A tryptophan in a loop near the amino terminus marks one end of the binding site on this target, an RHS repeat domain-containing protein from Cronobacter. The rest is largely a surface of strands carrying aromatic and aliphatic side chains, with polar and acidic groups among them. The binder is a 123-residue nanobody, numbered sequentially along its chain. All structures and binding effects here are model predictions, and experiments could show something different.

Target sequence, possibly one domain of the protein: MSATTWQYEYNARGDVVALTDPKGGVTRFEWNEQGDLVQQTDALNNTHRFWWNERGQLVRDEDCSGNQS

Starting nanobody: QVQLQESGGGLVQAGGSLRLSCAASERTLSRLSVGWFRQAPGREREFLAQISWSDGSTYYAESVKDRTTISRDNAKNTVYLEMNNLNADDTGIYFCAATYAVGVTPEKLYLYWGQGTQVTVSS

The nanobody initially engages the site mostly through CDR3, with help from Arg31 in CDR1, Tyr59 in CDR2 and framework Gln1. Each variant is built on the parent sequence, meaning the best design so far, and compared with it. Mutated residues always belong to the binder, and their contact partners to the target.

G103L+V104I changes neighbors in CDR3. Gly103 grazes the target's Trp6, while Val104 rests against it and makes a backbone hydrogen bond to Tyr8. Versus the parent sequence, the variant is predicted to bind worse. It has no reliable placement on the target. The added bulk may crowd the loop, though neither mutation can be singled out.

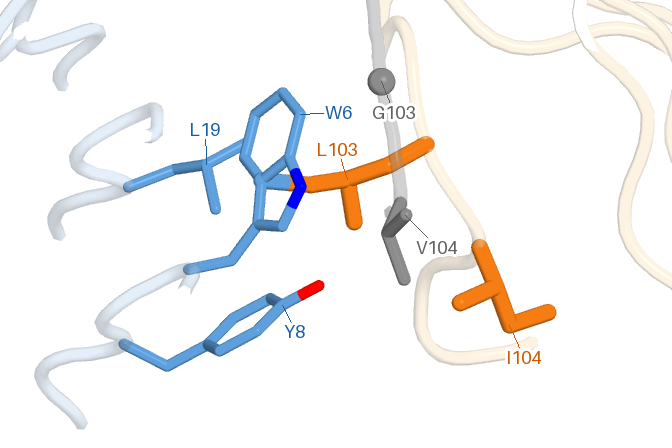
G103L+V104I near target Trp6, Tyr8 and Leu19, with old side chains in gray, new ones in orange and target residues in blue. Dashes in these pictures mark polar contacts in a single prediction; the text counts only contacts that most of the models share.

T105A+L111R replaces CDR3's Thr105, which only brushes target Leu19, and Leu111, which nestles against Leu37, Phe50 and Trp52. If the pair is introduced, the computed verdict for binding is impairment. No dependable complex emerges. A charge on that hydrophobic patch is the likelier cause, but the alanine may contribute.

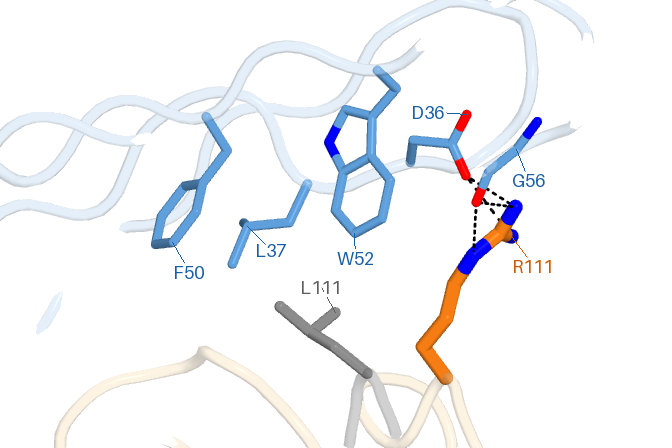
L111R near target Leu37, Phe50 and Trp52.

K108R alters the CDR3 lysine that forms a salt bridge with target Asp15. The takeaway is that predicted binding deteriorates. The variant's position is uncertain, and since arginine keeps the positive charge, the contacts offer no explanation.

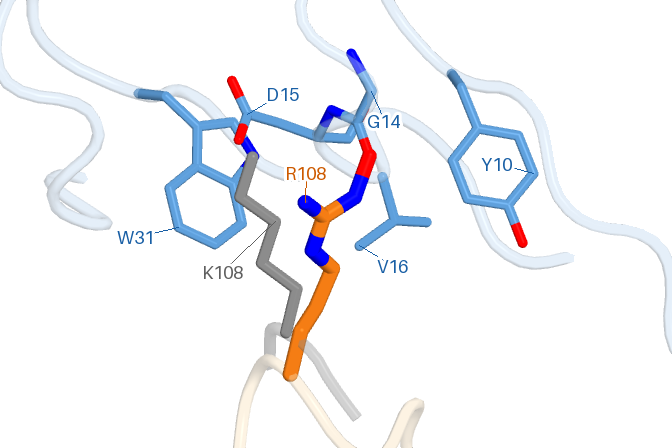
K108R near target Asp15, Val16 and Trp31.

Y112M exchanges the CDR3 tyrosine lying against target Leu58. Modelled binding after the mutation is weaker, with no well-defined pose. A flexible methionine may be a poor substitute for a broad, rigid ring.

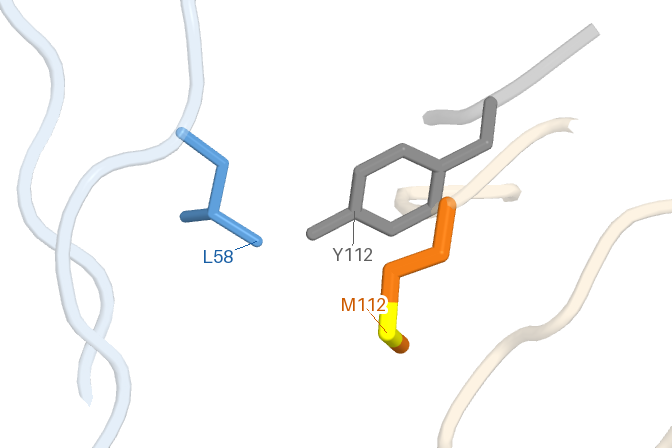
Y112M beside target Leu58.

Y100R+L111N changes both CDR3 residues that touch target Phe50. Tyr100 also contacts His48 and hydrogen-bonds to Asp61 and, through its backbone, Gln40; Leu111 also covers Leu37 and Trp52. The predicted effect on binding is unfavorable. The variant does not dock convincingly, perhaps because Phe50 loses its nonpolar cover.

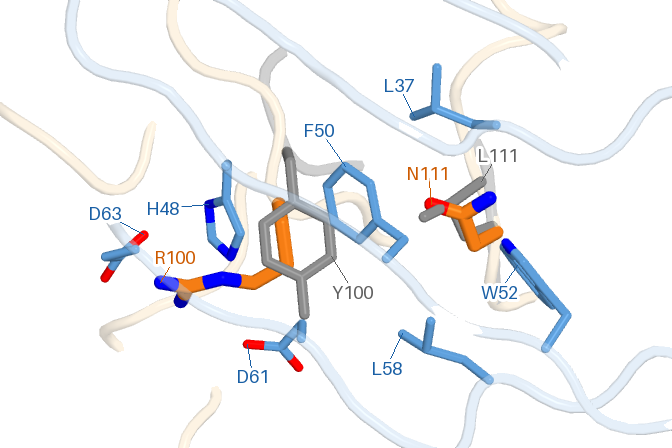
Y100R+L111N, laid onto the parent's pose, near target Leu37, His48, Phe50, Trp52 and Asp61.

P106E+L111N pairs the same Leu111 substitution with replacement of CDR3's Pro106, which sits against target Tyr8 and Val16. Compared with the parent sequence, it is expected to bind worse, and its orientation is unresolved. Both mutations put polar groups on nonpolar surfaces, so either could be responsible.

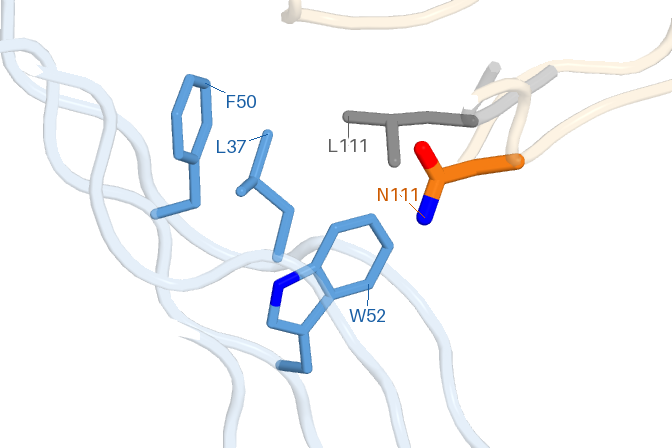
L111N near target Leu37, Phe50 and Trp52.

Y100F+Y112R removes the hydroxyl from Tyr100, a hydrogen-bond partner of target Asp61, and the ring at 112 that leans on Leu58. With both introduced, the model's verdict is impaired binding. No trustworthy pose results. Phenylalanine cannot donate a side-chain hydrogen bond and arginine is a poor match for leucine, but the effects cannot be separated.

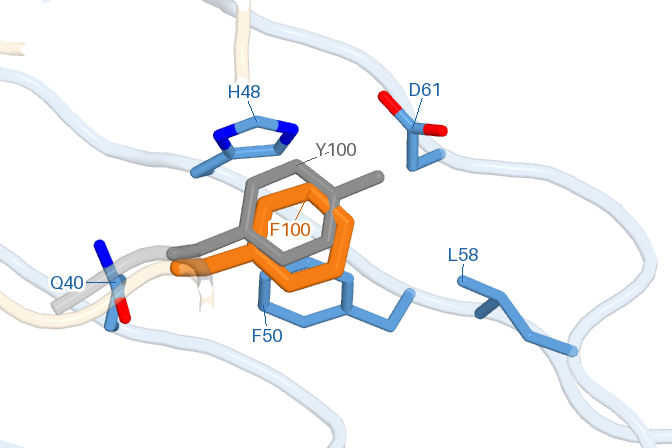
Y100F near target Gln40, His48, Phe50 and Asp61.

A101T+V104L enlarges CDR3's Ala101, which touches target Phe29, and Val104, which meets Trp6 and Tyr8. Here, predicted binding improves, and the variant becomes the parent sequence. Thr101 trades the Phe29 contact for a hydrogen bond to Gln40, while Leu104 keeps the Trp6 packing and the backbone bond to Tyr8. The new polar contact, a better fit from the longer leucine, or both could account for the gain.

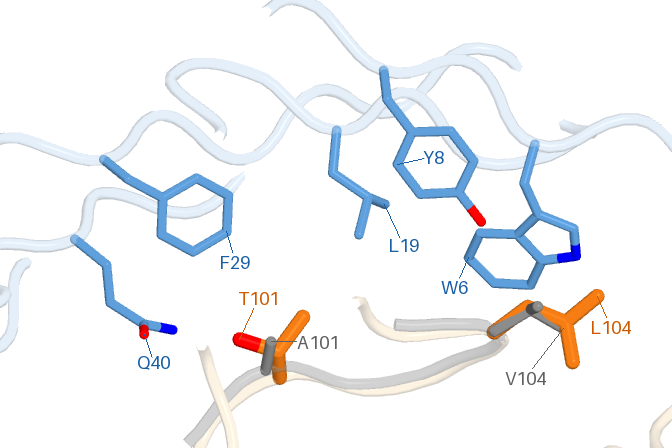
A101T+V104L near target Trp6, Tyr8, Phe29 and Gln40.

R31S shortens the CDR1 arginine that forms a salt bridge with target Asp63. Computed binding after this mutation is stronger, so it is carried forward. Ser31 only lightly touches His48, which hardly explains the result. An exposed salt bridge may be worth little, and a small residue may let the neighboring loops settle.

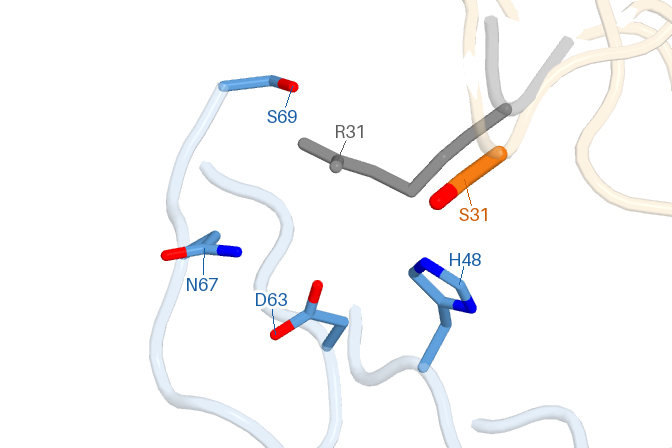
R31S near target His48 and Asp63.

L104I swaps in an isomer of the leucine that contacts target Trp6 and bonds through its backbone to Tyr8. Its modelled effect on binding is unfavorable. The backbone bond survives, but the Trp6 packing disappears, as does the contact between binder Pro106 and target Val16. Branching close to the backbone seems to suit this spot less well than leucine's shape.

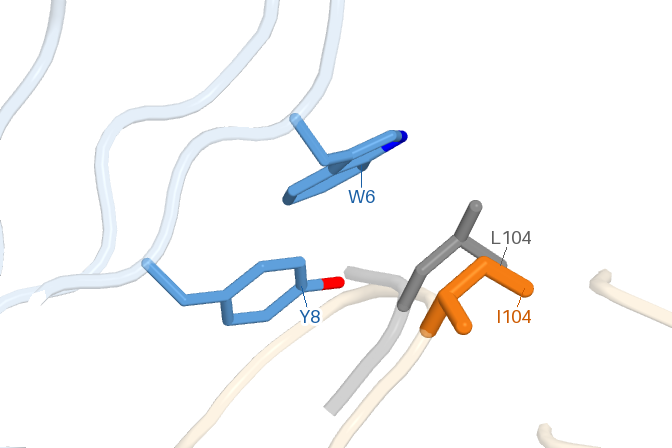
L104I beside target Trp6 and Tyr8.

L104V+P106H restores the original valine at the Trp6 contact and replaces the proline lying on target Tyr8 and Val16. Against the parent sequence, it is predicted to bind worse. His106 keeps the proline's partners and adds a hydrogen bond to Tyr10, but Val104 now only packs against Tyr8. Elsewhere, binder Tyr100 loses its backbone bond to Gln40, Lys108 its contact with Trp31, and Leu109 its contact with Leu37. The loop appears to shift, at a cost the new bond does not repay.

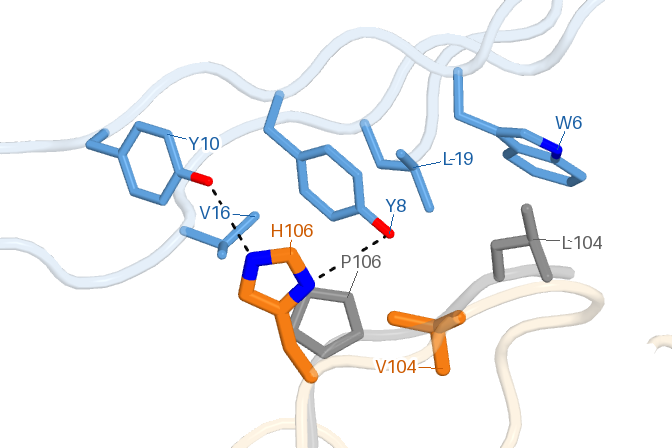
L104V+P106H near target Trp6, Tyr8, Tyr10 and Val16.

Y100H+K108R changes Tyr100, which contacts target Gln40, His48, Phe50 and Asp61, and Lys108, which pairs with Asp15 and lies along Trp31. If both are introduced, the predicted verdict is improvement, making this the new parent sequence. His100 preserves the tyrosine's interactions, including the hydrogen bond to Asp61. Arg108 keeps the lysine's and adds a hydrogen bond to the Gly35 backbone. That bond may help, but K108R alone scores as a predicted loss on the starting sequence, so any benefit seems to depend on His100 or the mutations already adopted.

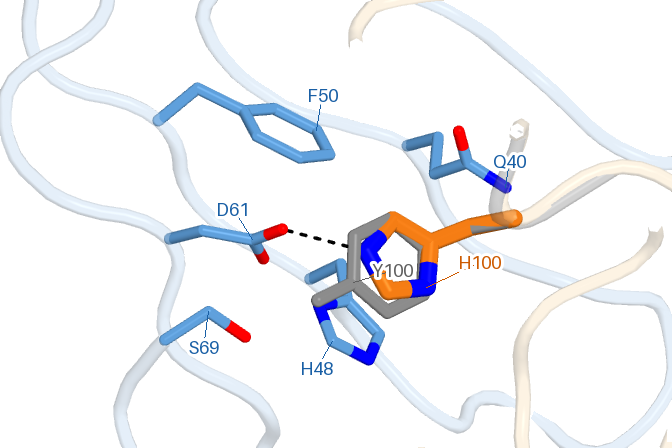
Y100H near target Gln40, His48, Phe50 and Asp61.

P106F+Y112H replaces Pro106, on target Tyr8, and Tyr112, which in this parent touches Leu58 and Asp61 and hydrogen-bonds to the latter. The upshot is that predicted binding deteriorates sharply, leaving no credible pose. Proline may be needed to shape the loop, or histidine may be too short to do the tyrosine's job.

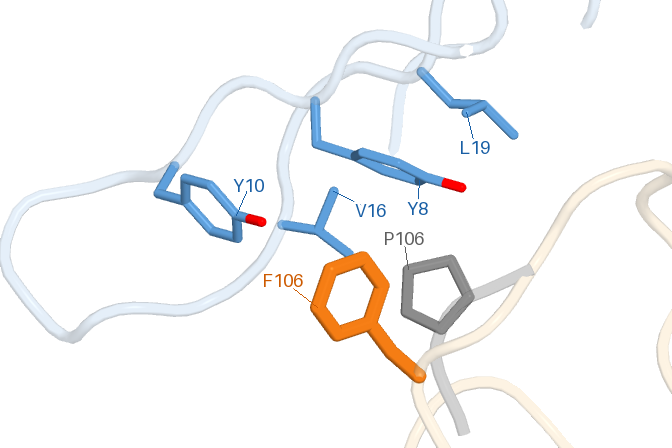
P106F near target Tyr8, Tyr10 and Val16.

L109T alters the CDR3 leucine seated among target Val16, Phe29, Trp31 and Leu37. Expected binding after this mutation is much weaker. The model cannot place the variant with confidence. A shorter, partly polar threonine probably leaves this hydrophobic hollow underfilled.

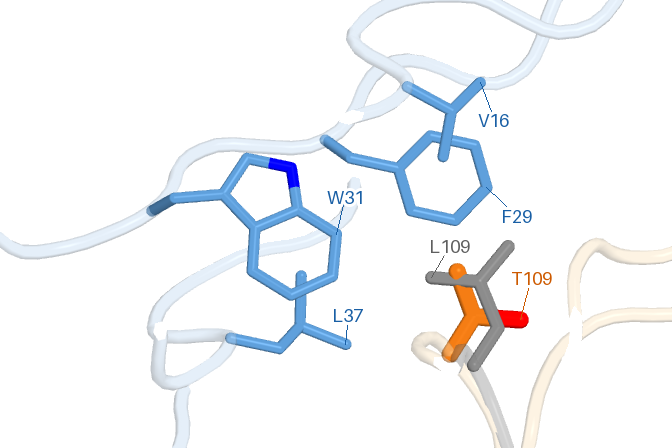
L109T among target Val16, Phe29, Trp31 and Leu37.

Y112G strips away the side chain that spans target Leu58 and Asp61. The computed effect on binding is strongly unfavorable. Gly112 makes no lasting contact, and binder His100 also lets go of Asp61, hydrogen-bonding to His48 instead. Binder Arg27 picks up a salt bridge to Asp61, apparently without compensating. Tyr112 thus seems to support its neighbor's contacts as well as making its own.

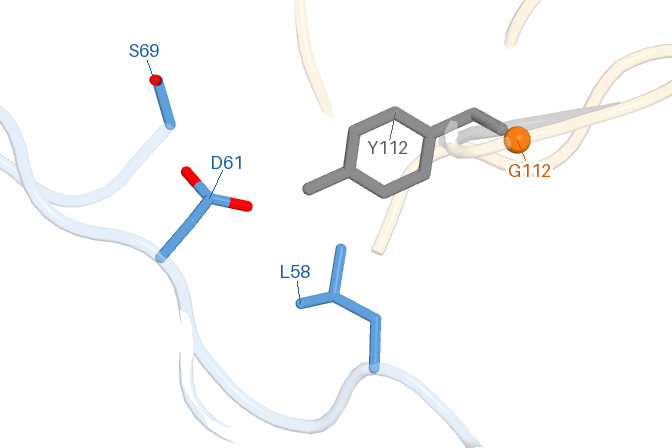
Y112G near target Leu58 and Asp61.

S31R+T101P changes Ser31, by now hydrogen-bonded to target His48, and Thr101, hydrogen-bonded to Gln40. Versus the parent sequence, the variant is predicted to bind far worse, and it finds no reliable position. The arginine undoes an earlier gain, while proline removes a hydroxyl and constrains the backbone, so both may contribute.

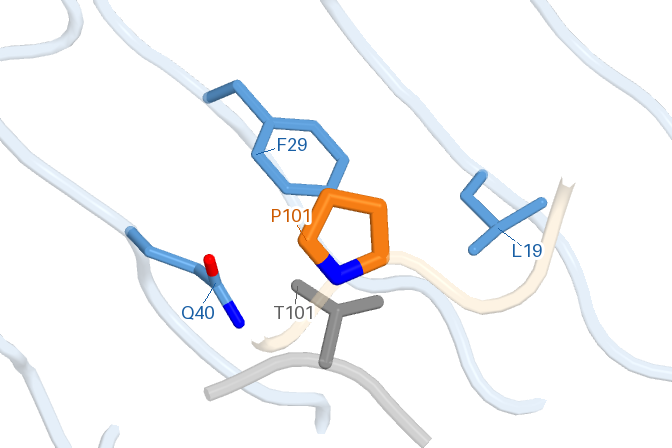
T101P near target Leu19, Phe29 and Gln40.

L109E+Y112P replaces the leucine in the hollow around target Phe29 and Trp31, and the tyrosine on Leu58 and Asp61. With this pair, the modelled verdict is severe impairment of binding. No convincing complex forms. Burying a carboxylate is probably costly, and proline cannot reproduce the tyrosine's reach or hydrogen bond.

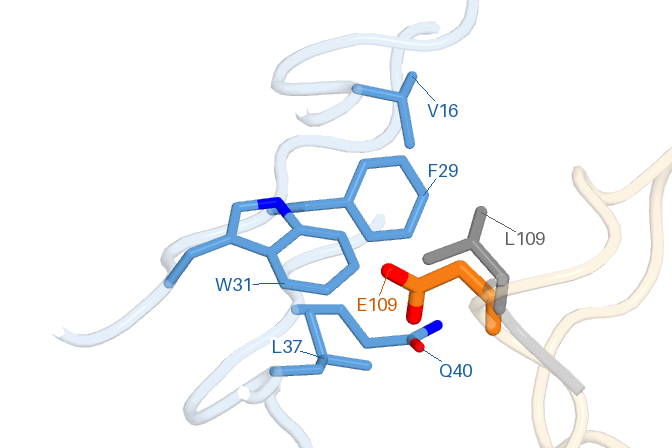
L109E, laid onto the parent's pose, among target Val16, Phe29, Trp31 and Leu37.

Y59P+L104S changes the residues that flank target Trp6, Tyr59 from CDR2 and Leu104 from CDR3, the latter also bonded by its backbone to Tyr8. The takeaway is that predicted binding deteriorates greatly. The pose is undetermined. Trp6 likely loses its cover, and proline may also distort CDR2.

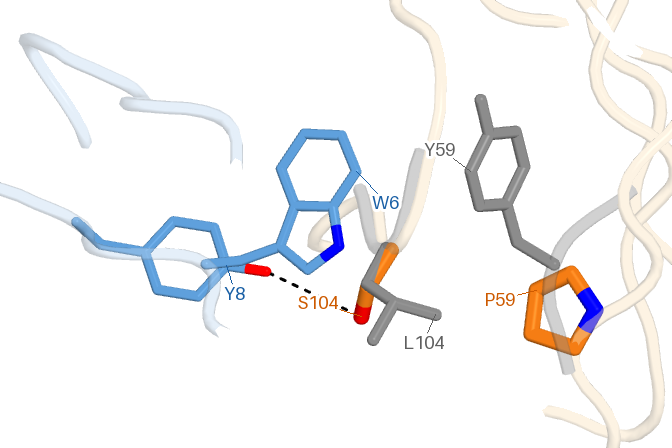
Y59P+L104S near target Trp6 and Tyr8.

The best design overall carries R31S+Y100H+A101T+V104L+K108R. It is predicted to bind far better than the starting nanobody, with moderate confidence in the modelled interface.

Final sequence: QVQLQESGGGLVQAGGSLRLSCAASERTLSSLSVGWFRQAPGREREFLAQISWSDGSTYYAESVKDRTTISRDNAKNTVYLEMNNLNADDTGIYFCAATHTVGLTPERLYLYWGQGTQVTVSS

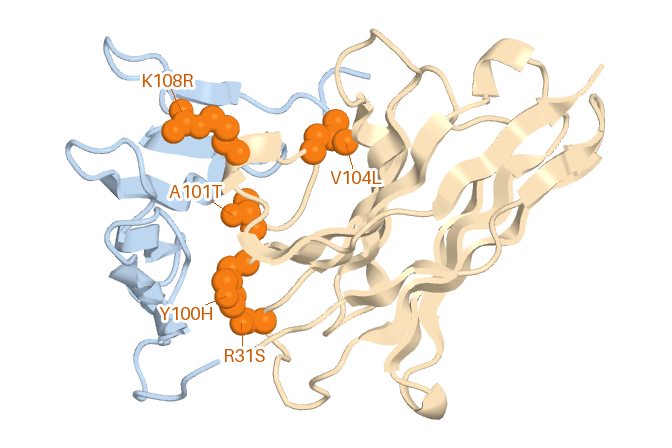
The final complex, with the target in pale blue, the binder in pale orange and side chains that differ from the start as orange spheres.

The predictions favor a binder whose CDR3 covers the target's hydrophobic surface with closely fitting side chains. Leu109 fills the hollow of Val16, Phe29, Trp31 and Leu37, and Leu111 covers Leu37, Phe50, Trp52 and Leu58. Tyr112 supplies a ring for Leu58 and a hydrogen bond for Asp61. At target Trp6, the preferred arrangement is leucine at 104, its backbone bonded to Tyr8, with Tyr59 and Pro106 retained nearby. The evidence for 109, 112 and 104 includes single mutations, whereas 59, 106 and 111 change only in combination.

Around that core, the models favor polar groups matched to particular partners: a ring at 100 that can hydrogen-bond to target Asp61, threonine at 101 for Gln40, and a small serine at 31 near His48. Position 108 holds a positive charge for Asp15, with arginine favored only alongside the other adopted mutations. The predictions argue against polar or charged residues at 109 and 111, replacing Tyr112 or Pro106, isoleucine at 104, and new prolines in the contact loops. A new hydrogen bond or salt bridge is not expected to pay off when it comes at the expense of existing packing.